A tryptophan on a loop of the target, a lipocalin family protein from Burkholderiales, offers a broad ring for a binder to lean on, with another tryptophan, a proline and a methionine close by. The binder is a 63-residue minibinder with three helices. All structures and outcomes here are computed, with each mutation's effect inferred from a predicted complex rather than measured.

Target: MIELRKNRMRQTTAPTVATPLKHRPRPARLPLSRAAAFAAVALSFALPVLQARAENASQAPLPVVAHLDLQRYSGTWYEIARLPNSFQKKCVKGDVSAEYRPLPSGEVSVLNRCRTADGSLSQADGIARKVPPRAGEAEDVGRLQVRFAPAWLSWLPMVWGDYWVMDIAGDYSTSLVGTPDRQYLWLLSRQPDMPAAEVQRWLDKAAAHGFDTKAVTRTAVTTQP

Starting binder: MRRRRGGISEEELRERLEKLTRKELIEVAEYLEQMGLNFSTEMTKEELIELLIKAYEAYRRRR

Modelled complex:
């Protein structure tokens, strides 16, 4: 049986993983029960309002930072927390990081690292590119795409994963990255740790945009520098 | 072509896939298997193209 469930939501590469390939969520089966779903909404006024807000936030355009300075964004980022995804299953021992370096072409080189179960360091090389700005947006709007597939596949849209910087600290010390389908989320920091209260404040931003932050896991720090 | 940015039409994708050999289509499918695509190396070229078209439709729906 062929199922295009490349983790339907995990289509984007993380700034972090040794296996950086994105996934997609399962397609819904359409012909069977569409009408029944609408009938359930009428039974609980307070609950539908809360559910409608969450569902509407997840379906709304995902906001991104208006300007992302790629030179300031360069260097090492440590993963603090993520939504679980199939690309990072091998990263059992954590120690997840990414290194970004802008290239003369205008692309960005990507080097993702993590620790596998045997304690070894796994690495993946990729290339990021800017997503063209929409009408009224700046050239440096915070949407990128990342490819880990070989260059001869770069023409194929499905090998490019979304990398949307939703929010970033003014000093570029913390970055919140997600995908428009809300399937992938990473909290990144220049430091390998972050106080739990600060983590929660950043995750609350993602929850406000429809991400399932209850599923977010804290990334392990196993080996110290 | 309908979309100048962010994607290509299904018709254009099909045309490009048709130019690939079956062996090259297997390589594409093997890469996308890491992303959750299920396929068989016994599939014909035509079956592989249809599989990849379906994968593209799912990909576009998420965007």
């Amino acid at each position: 049986m062929i199922e295009l469930r490349k983790n339907r939501m995990r289509q984007t590469t993380a700034p972090t993983v040794a296996t950086p390939l994105k996934h997609r969520p399962r397609p819904a089966r359409l012909p069977l029960s569409r009408a029944a779903a609408f009938a359930a909404v009428a039974l609980s006024f307070a609950l539908p309002v809360l559910q409608a807000r969450a569902e509407n936030a997840s379906q709304a355009p995902l906001p991104v930072v208006a300007h992302l300075d790629l030179q300031r964004y360069s260097g090492t980022w440590y993963e603090i927390a993520r939504l679980p995804n199939s690309f990072q299953k091998k990263c059992v021992k954590g120690d997840v990081s990414a290194e970004y370096r802008p290239l003369p072409s205008g692309e960005v080189s990507v080097l993702n690292r993590c620790r596998t179960a045997d304690g070894s360091l796994s690495q993946a090389d990729g290339i990021a590119r800017k997503v063209p700005p929409r009408a009224g947006e700046a050239e440096d709007v915070g949407r990128l795409q990342v490819r880990f597939a070989p260059a001869w596949l770069s023409w194929l849209p499905m090998v490019w994963g979304d990398y949307w910087v939703m929010d970033i600290a003014g000093d570029y010390s913390t970055s919140l990255v997600g995908t428009p389908d809300r399937q992938y989320l990473w909290l990144l920091s220049r430091q390998p740790d972050m106080p739990a209260a600060e983590v929660q404040r950043w995750l609350d931003k993602a929850a406000a945009h429809g991400f399932d932050t209850k599923a977010v896991t804290r990334t392990a720090v196993t080996t110290q520098p | 072509m309908r979309r100048r940015r962010g994607g290509i039409s299904e018709e254009e994708l099909r045309e490009r896939l048709e130019k690939l050999t079956r062996k090259e289509l297997i390589e594409v499918a093997e890469y996308l298997e890491q992303m959750g695509l299920n396929f068989s190396t016994e599939m014909t070229k035509e079956e592989l193209i249809e599989l990849l078209i379906k994968a593209y439709e799912a990909y576009r729906r998420r965007r």

Residues numbered above 63 are the target's, and lower ones are the binder's unless stated otherwise. Each design is made from, and compared with, the template: the best sequence so far.

At the start, Arg5 in the N-terminal loop touches Pro132, Tyr31 in helix 2 meets Val159 and hydrogen-bonds to Ala149's backbone, and Leu52 in helix 3 grazes Met158. What verdict would you give R5F+Y31E+L52I for binding?

Very favourable; predicted binding rises sharply, and this becomes the template. Phe5 spreads across Arg129, Val131, Pro132 and Gln145, Glu31 lies against Ala149, Pro150 and Leu153, and Ile52 still grazes Met158. As the binder resettles, Ile8 gains Trp155, Leu20 gains Trp152 and Met35 gains Met158. Broader nonpolar contact probably helps, though no single mutation can be credited.

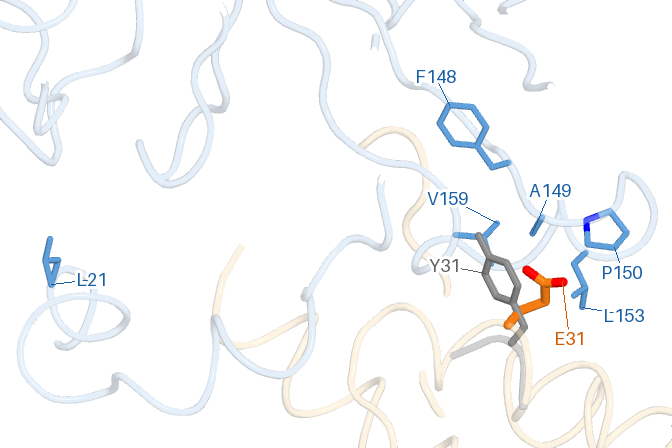
Y31E near the target's Ala149, Pro150 and Leu153, with the old side chain gray, the new one orange and target residues blue. Throughout, dashed lines are the polar contacts of just the one model drawn; the text goes by what most predictions agree on, which may be fewer bonds.

Leu13 in helix 1 rests on Trp155, while Ala29 and Thr41 have no lasting contact. Is L13V+A29L+T41P an upgrade or a downgrade?

A predicted downgrade. Val13 only brushes Trp155 and Leu156, and the other two stay out of contact. Valine may be too short to cover the tryptophan ring.

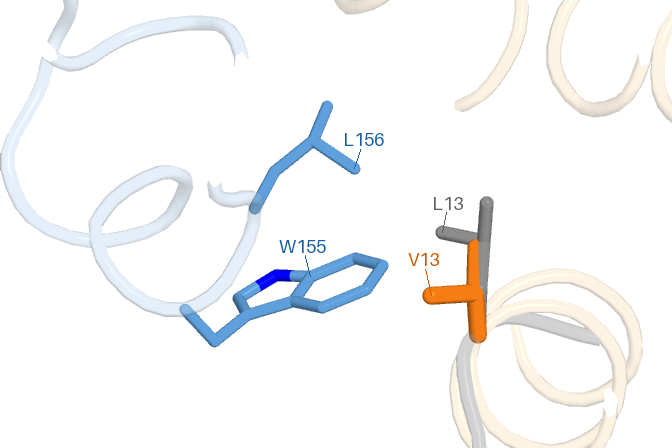
L13V beside Trp155 and Leu156, with the old binder superimposed.

Glu31 meets Ala149, Pro150 and Leu153. In helix 3, Tyr56 and Tyr59 cover Pro157 and Met158, with Tyr59 hydrogen-bonded to Pro157's backbone. Does E31A+Y56R+Y59L undermine what the template does well?

Yes, severely, according to the prediction. Ala31 makes only glancing contacts, Arg56 and Leu59 keep Met158 but release Pro157, and Arg63 loses its salt bridge to Asp162. Aromatic rings stack well on proline, so removing both is a plausible cause.

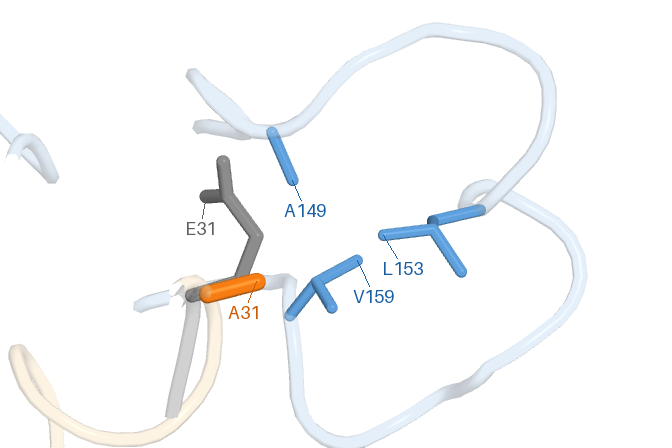
E31A near Ala149, Leu153 and Val159, with the old binder superimposed.

Gly7 in the N-terminal loop skims Pro157, Leu32 in helix 2 touches Met158, and Tyr59 contacts both. Is predicted binding lower or higher after G7D+L32I+Y59W?

Higher, and this design is the new template. Asp7 and Ile32 keep the old contacts, and Trp59 covers Pro157 and Met158 without the tyrosine's hydrogen bond. Arg4 now bonds to Trp160's backbone, and Arg2 meets Arg134 despite their like charges. The larger ring or the better-anchored loop could explain the gain.

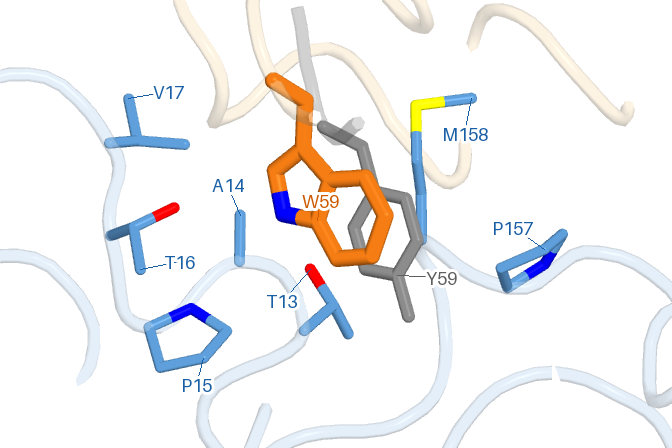
Y59W beside Pro157, Met158 and the target's Thr13 to Val17.

Arg2 lies against Arg134, Glu24 in helix 2 against Trp152, and Ala55 at the edge of Met158. If R2Y+E24Q+A55V were the only difference, would binding remain the same?

Yes, it is expected to stay about level, and the template stands. Tyr2, Gln24 and Val55 keep the same partners. Removing the repulsion with Arg134 brings no evident benefit in this combination.

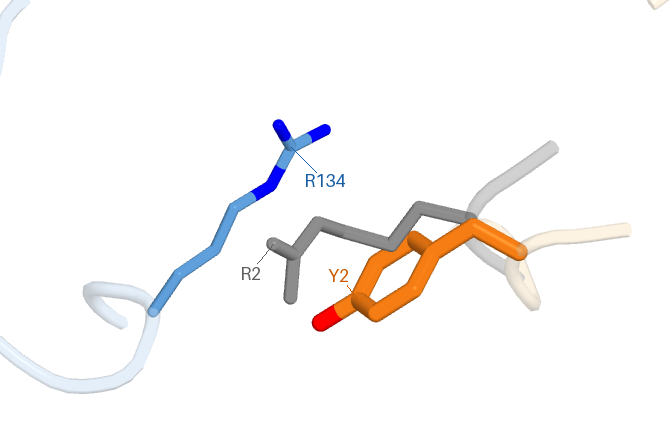
R2Y beside Arg134, with the old binder superimposed.

Arg4 bonds to Trp160's backbone and pairs with Asp162, Glu31 sits by Pro150, and Tyr56 covers Pro157 and Met158. True or false: R4Y+E31W+Y56E would favour binding?

False; predicted binding falls steeply. Tyr4 moves to Val131 and Pro132, Trp31 adds Phe148, and Glu56 keeps its partners and bonds to Met158's backbone. These gains apparently cannot offset losing Arg4's polar links, Phe5's backbone bond to Gln145 and Arg2's contact.

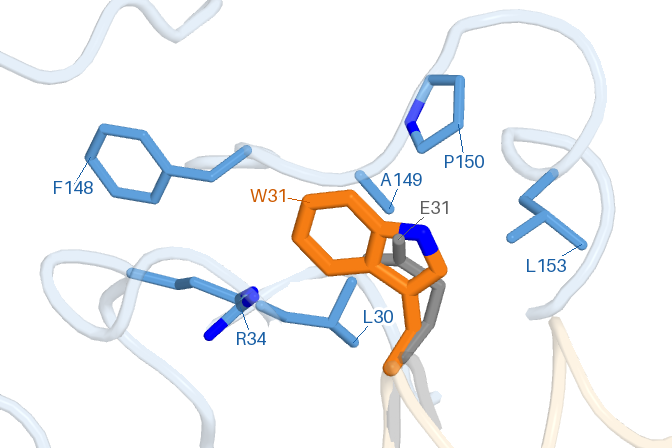
E31W near Phe148, Ala149, Pro150 and Leu153, with the old binder superimposed.

Phe5 lies on Arg129, Val131 and Pro132, Ile52 grazes Met158, and Arg62 in helix 3 has no stable partner. How would you judge F5R+I52V+R62E?

Unfavourable; modelled binding goes down. Arg5 merely skims Pro132 to Arg134, while Val52 and Glu62 change little in their contacts. Arg2 lets go, and Arg4 loses Trp160. A positive side chain probably suits this arginine-flanked patch less than a ring does.

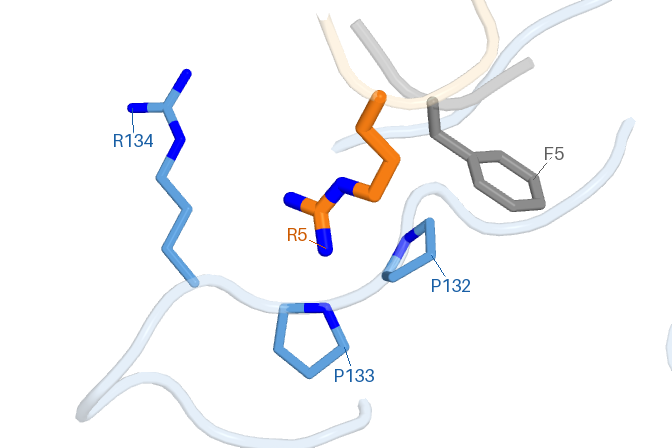
F5R near Pro132, Pro133 and Arg134, with the old binder superimposed.

Phe5 also bonds through its backbone to Gln145, Glu24 touches Trp152, and Glu30 in helix 2 is free. Would F5S+E24I+E30Q be an upgrade or a downgrade?

A large downgrade in the prediction. Ser5 holds nothing, and Arg2's contact and Arg4's bond to Trp160 disappear again. Ile24 and Val28 meet Trp152, and Gln30 brushes the target's Pro15. The loop seems to need an anchoring side chain at position 5.

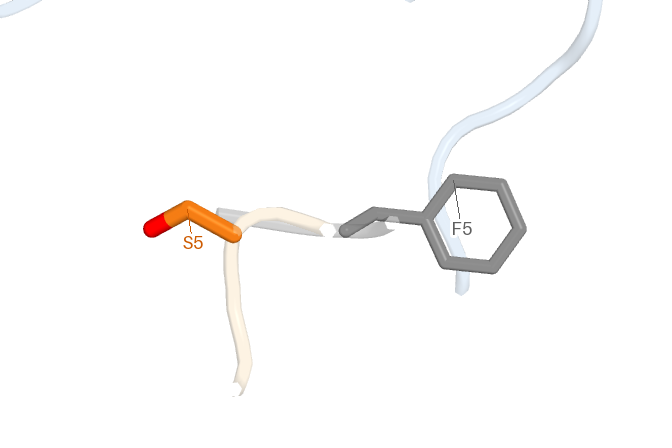
F5S with the old binder superimposed and no target residue near enough to draw.

Arg16 in helix 1 lies on Trp155, while Ile26 and Glu30 in helix 2 have no regular partners. Does R16W+I26G+E30K weaken the template's hold?

Yes, predicted binding drops drastically. The binder cannot be placed reliably, so contacts offer no explanation. Glycine may destabilise helix 2, or tryptophan may crowd Trp155.

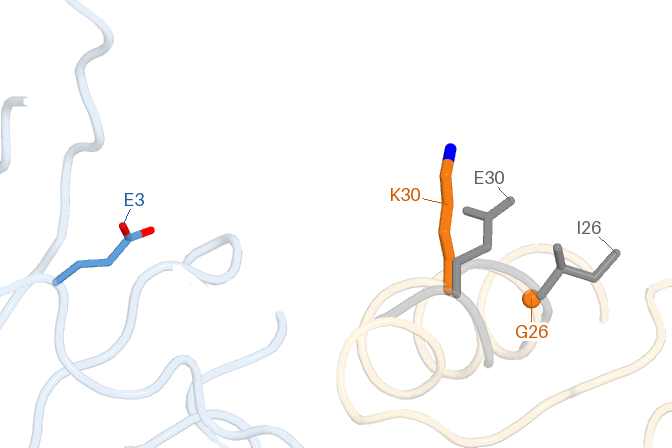
E30K and I26G, with the target's Glu3.

Glu27 in helix 2 touches Trp152, Glu31 touches Ala149, Pro150 and Leu153, and Ile52 just reaches Met158. After E27N+E31Y+I52F, is computed binding lower or higher?

Much lower. Asn27 and Phe52 lose contact, while Tyr31 keeps the glutamate's partners. Val28 finds Leu153 and Gln34 finds the target's Arg8. Asparagine may be poorly shaped for Trp152, or phenylalanine may disturb the helical bundle.

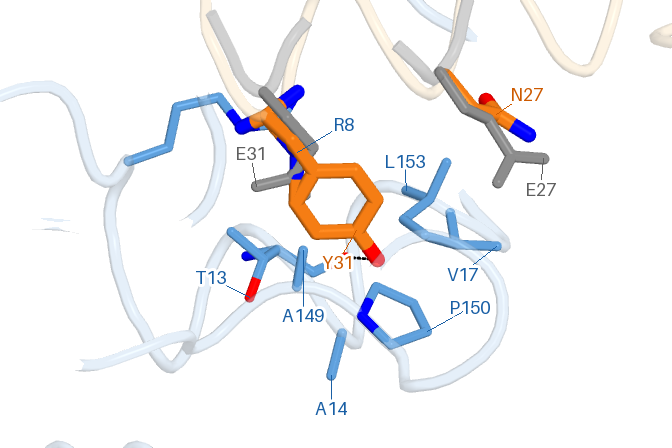
E31Y and E27N near Ala149, Pro150 and Leu153, with the old binder superimposed.

Leu17 in helix 1 rests on Trp155, Glu27 on Trp152, and the terminal Arg63 has no lasting partner. With only L17N+E27S+R63M changed, would binding stay the same?

No, it is predicted to decrease. Asn17 hardly reaches Trp155, Ser27 retains Trp152, and Met63 brushes Asp162 and Asp181. A small polar amide is probably a poor substitute for leucine against an indole ring.

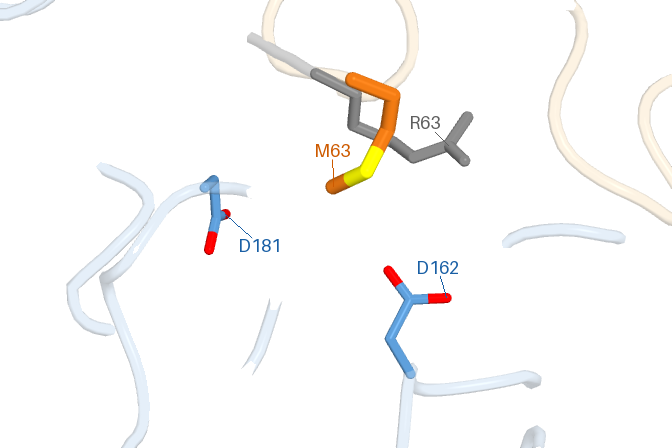
R63M near Asp162 and Asp181, with the old binder superimposed.

Glu24 and Glu27 both lie against Trp152, and Arg62 is unengaged. True or false: E24F+E27R+R62Q would favour binding?

False; it strongly disfavours binding in the model. Phe24 and Arg27 still touch Trp152, joined by Val28, and Gln62 grazes the target's Lys22. Arg2 leaves Arg134, but the contacts do not explain so large a fall.

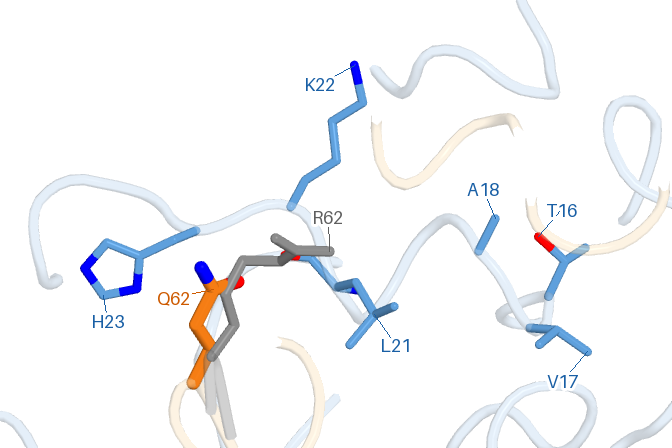
R62Q near the target's Leu21, Lys22 and His23.

Arg2 touches Arg134, Leu17 touches Trp155, and Arg63 is free. What is your verdict on R2K+L17F+R63Y?

Unfavourable; expected binding declines. Phe17 covers Trp155 and Leu156 and Tyr63 reaches Pro180, but Lys2 has no partner. Arginine and tyrosine both offer Arg134 a flat face to stack on, which lysine lacks, though the other mutations may contribute.

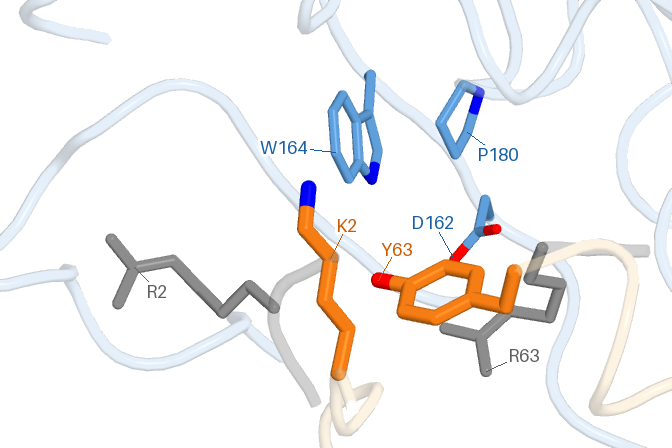
R63Y and R2K, with Asp162, Trp164 and Pro180 drawn and the old binder superimposed.

Gly6 skims Arg129 and Pro157, Glu31 spans Ala149, Pro150 and Leu153, and the loop residue Thr41 has no steady contact. Is G6N+E31Y+T41P a step up or down?

A step down in predicted binding. Asn6 settles on Pro157, Tyr31 keeps only Ala149, and Pro41 stays clear. The N-terminal loop loses its contact with Arg134 and its bonds to Trp160 and Gln145, perhaps because it needs glycine's flexibility.

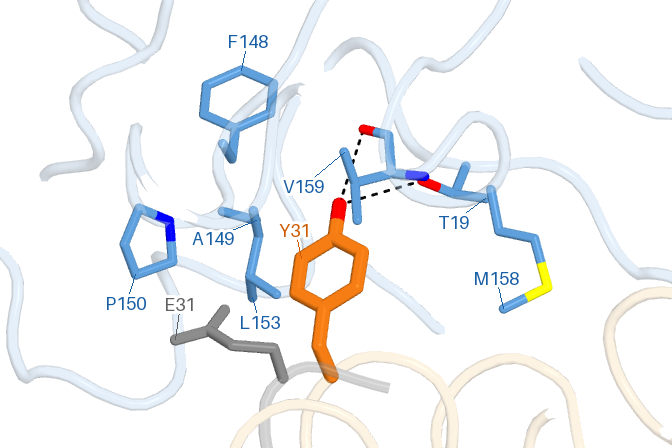
E31Y near Ala149, Pro150, Leu153 and Val159.

Arg4 holds Trp160 and Asp162, Phe5 lies across Val131 and Pro132, and Tyr56 covers Pro157 and Met158. Does R4G+F5Y+Y56F undercut the template?

Yes, modelled binding weakens. Tyr5 fills the same patch and bonds to Lys130's backbone, but Gly4 touches nothing and Phe56 keeps only Met158. Arg2 and Leu17 also lose their partners. The missing arginine anchor is a likely contributor.

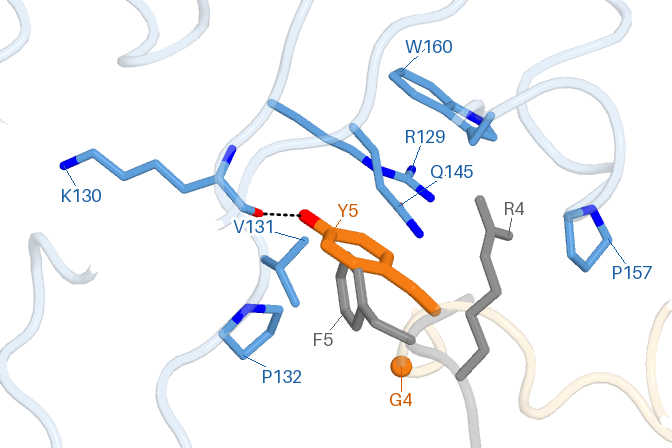
F5Y and R4G near Arg129 to Pro132, Gln145 and Trp160.

Arg4 links to Trp160 and Asp162, Gln34 just past helix 2 touches the target's Arg5, and Ile52 borders Met158. Is binding predicted to be lower or higher with R4N+Q34W+I52Y?

Lower. Trp34 reaches Phe87 and Met158, bonding to the latter's backbone, and Tyr52 remains peripheral. Asn4 makes no lasting contact, and Arg2 slips off Arg134. Short and uncharged, asparagine presumably cannot replace arginine's links.

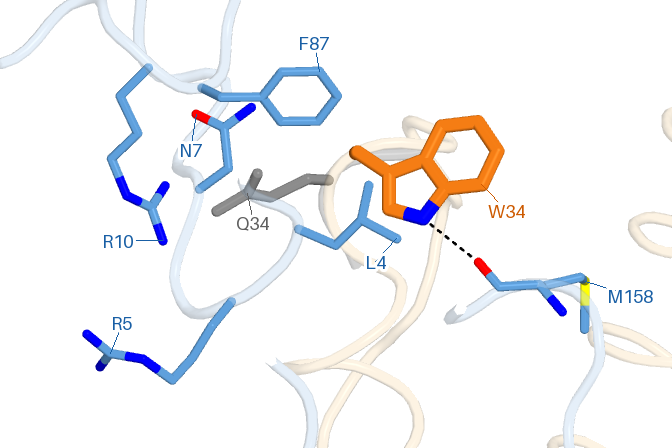
Q34W beside the target's Arg5, Phe87 and Met158.

Arg4 pairs with Asp162, Phe5 covers Arg129, Val131 and Pro132, and Tyr56 lies on Pro157 and Met158. Would binding be unchanged if R4Q+F5M+Y56D were the only difference?

No, the prediction is a large decrease. Gln4 bonds to Gln145 instead, Met5 has only a backbone bond to Arg129, Asp56 loses Pro157, and Arg2 leaves Arg134. Giving up two rings and a salt bridge together probably accounts for it.

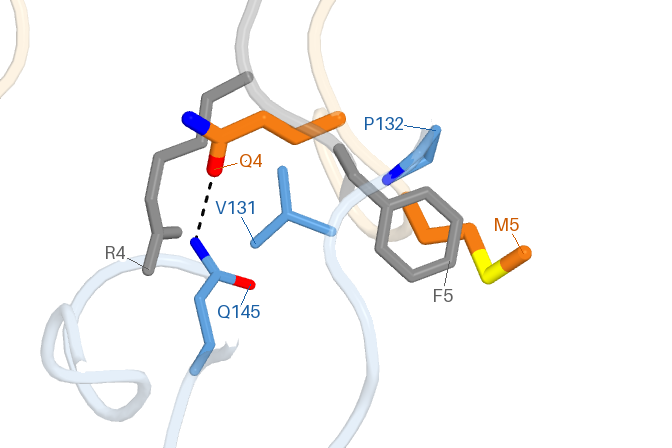
F5M and R4Q near Val131, Pro132 and Gln145, with the old binder superimposed.

The best design overall carries R5F+Y31E+L52I and G7D+L32I+Y59W. It is predicted to bind far better than the start, with a confidently modelled interface.

Final binder: MRRRFGDISEEELRERLEKLTRKELIEVAEEIEQMGLNFSTEMTKEELIELIIKAYEAWRRRR

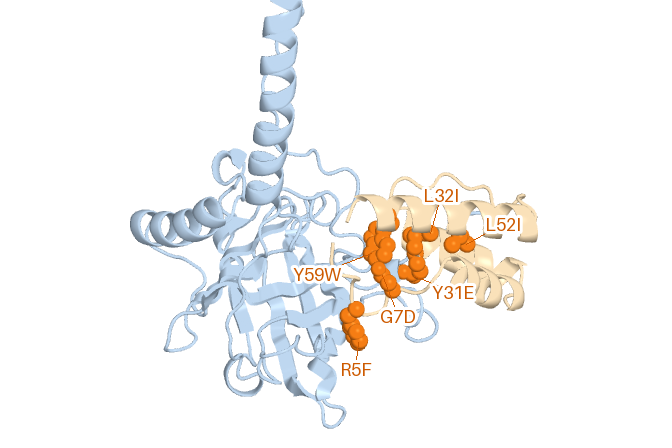
The final complex, with the target pale blue, the binder pale orange and the side chains changed from the start as orange spheres.

So what does this target want? Mutations always came in groups, so each preference is an inference. The predictions favour broad cover of the stretch from Trp152 to Met158. Trp155 takes Ile8, Leu13, Arg16 and Leu17, and Trp152 takes Leu20, Glu24 and Glu27. Pro157 and Met158 suit aromatic rings at 56 and 59, tyrosine and tryptophan here, with the nonpolar Ile32 and Met35 also on Met158. Beside Pro150, designs with glutamate at 31 fare better than those with alanine or an aromatic residue.

In the N-terminal loop, the predictions favour arginine at 4 for Asp162 and Trp160's backbone, phenylalanine at 5 for Val131 and Pro132, and a flat side chain at 2 against Arg134. They disfavour replacing Arg4, removing the ring at 5, putting a charge at 56, and shortening the leucines on Trp155. New contacts elsewhere do not make up for losing these anchors in any design tried.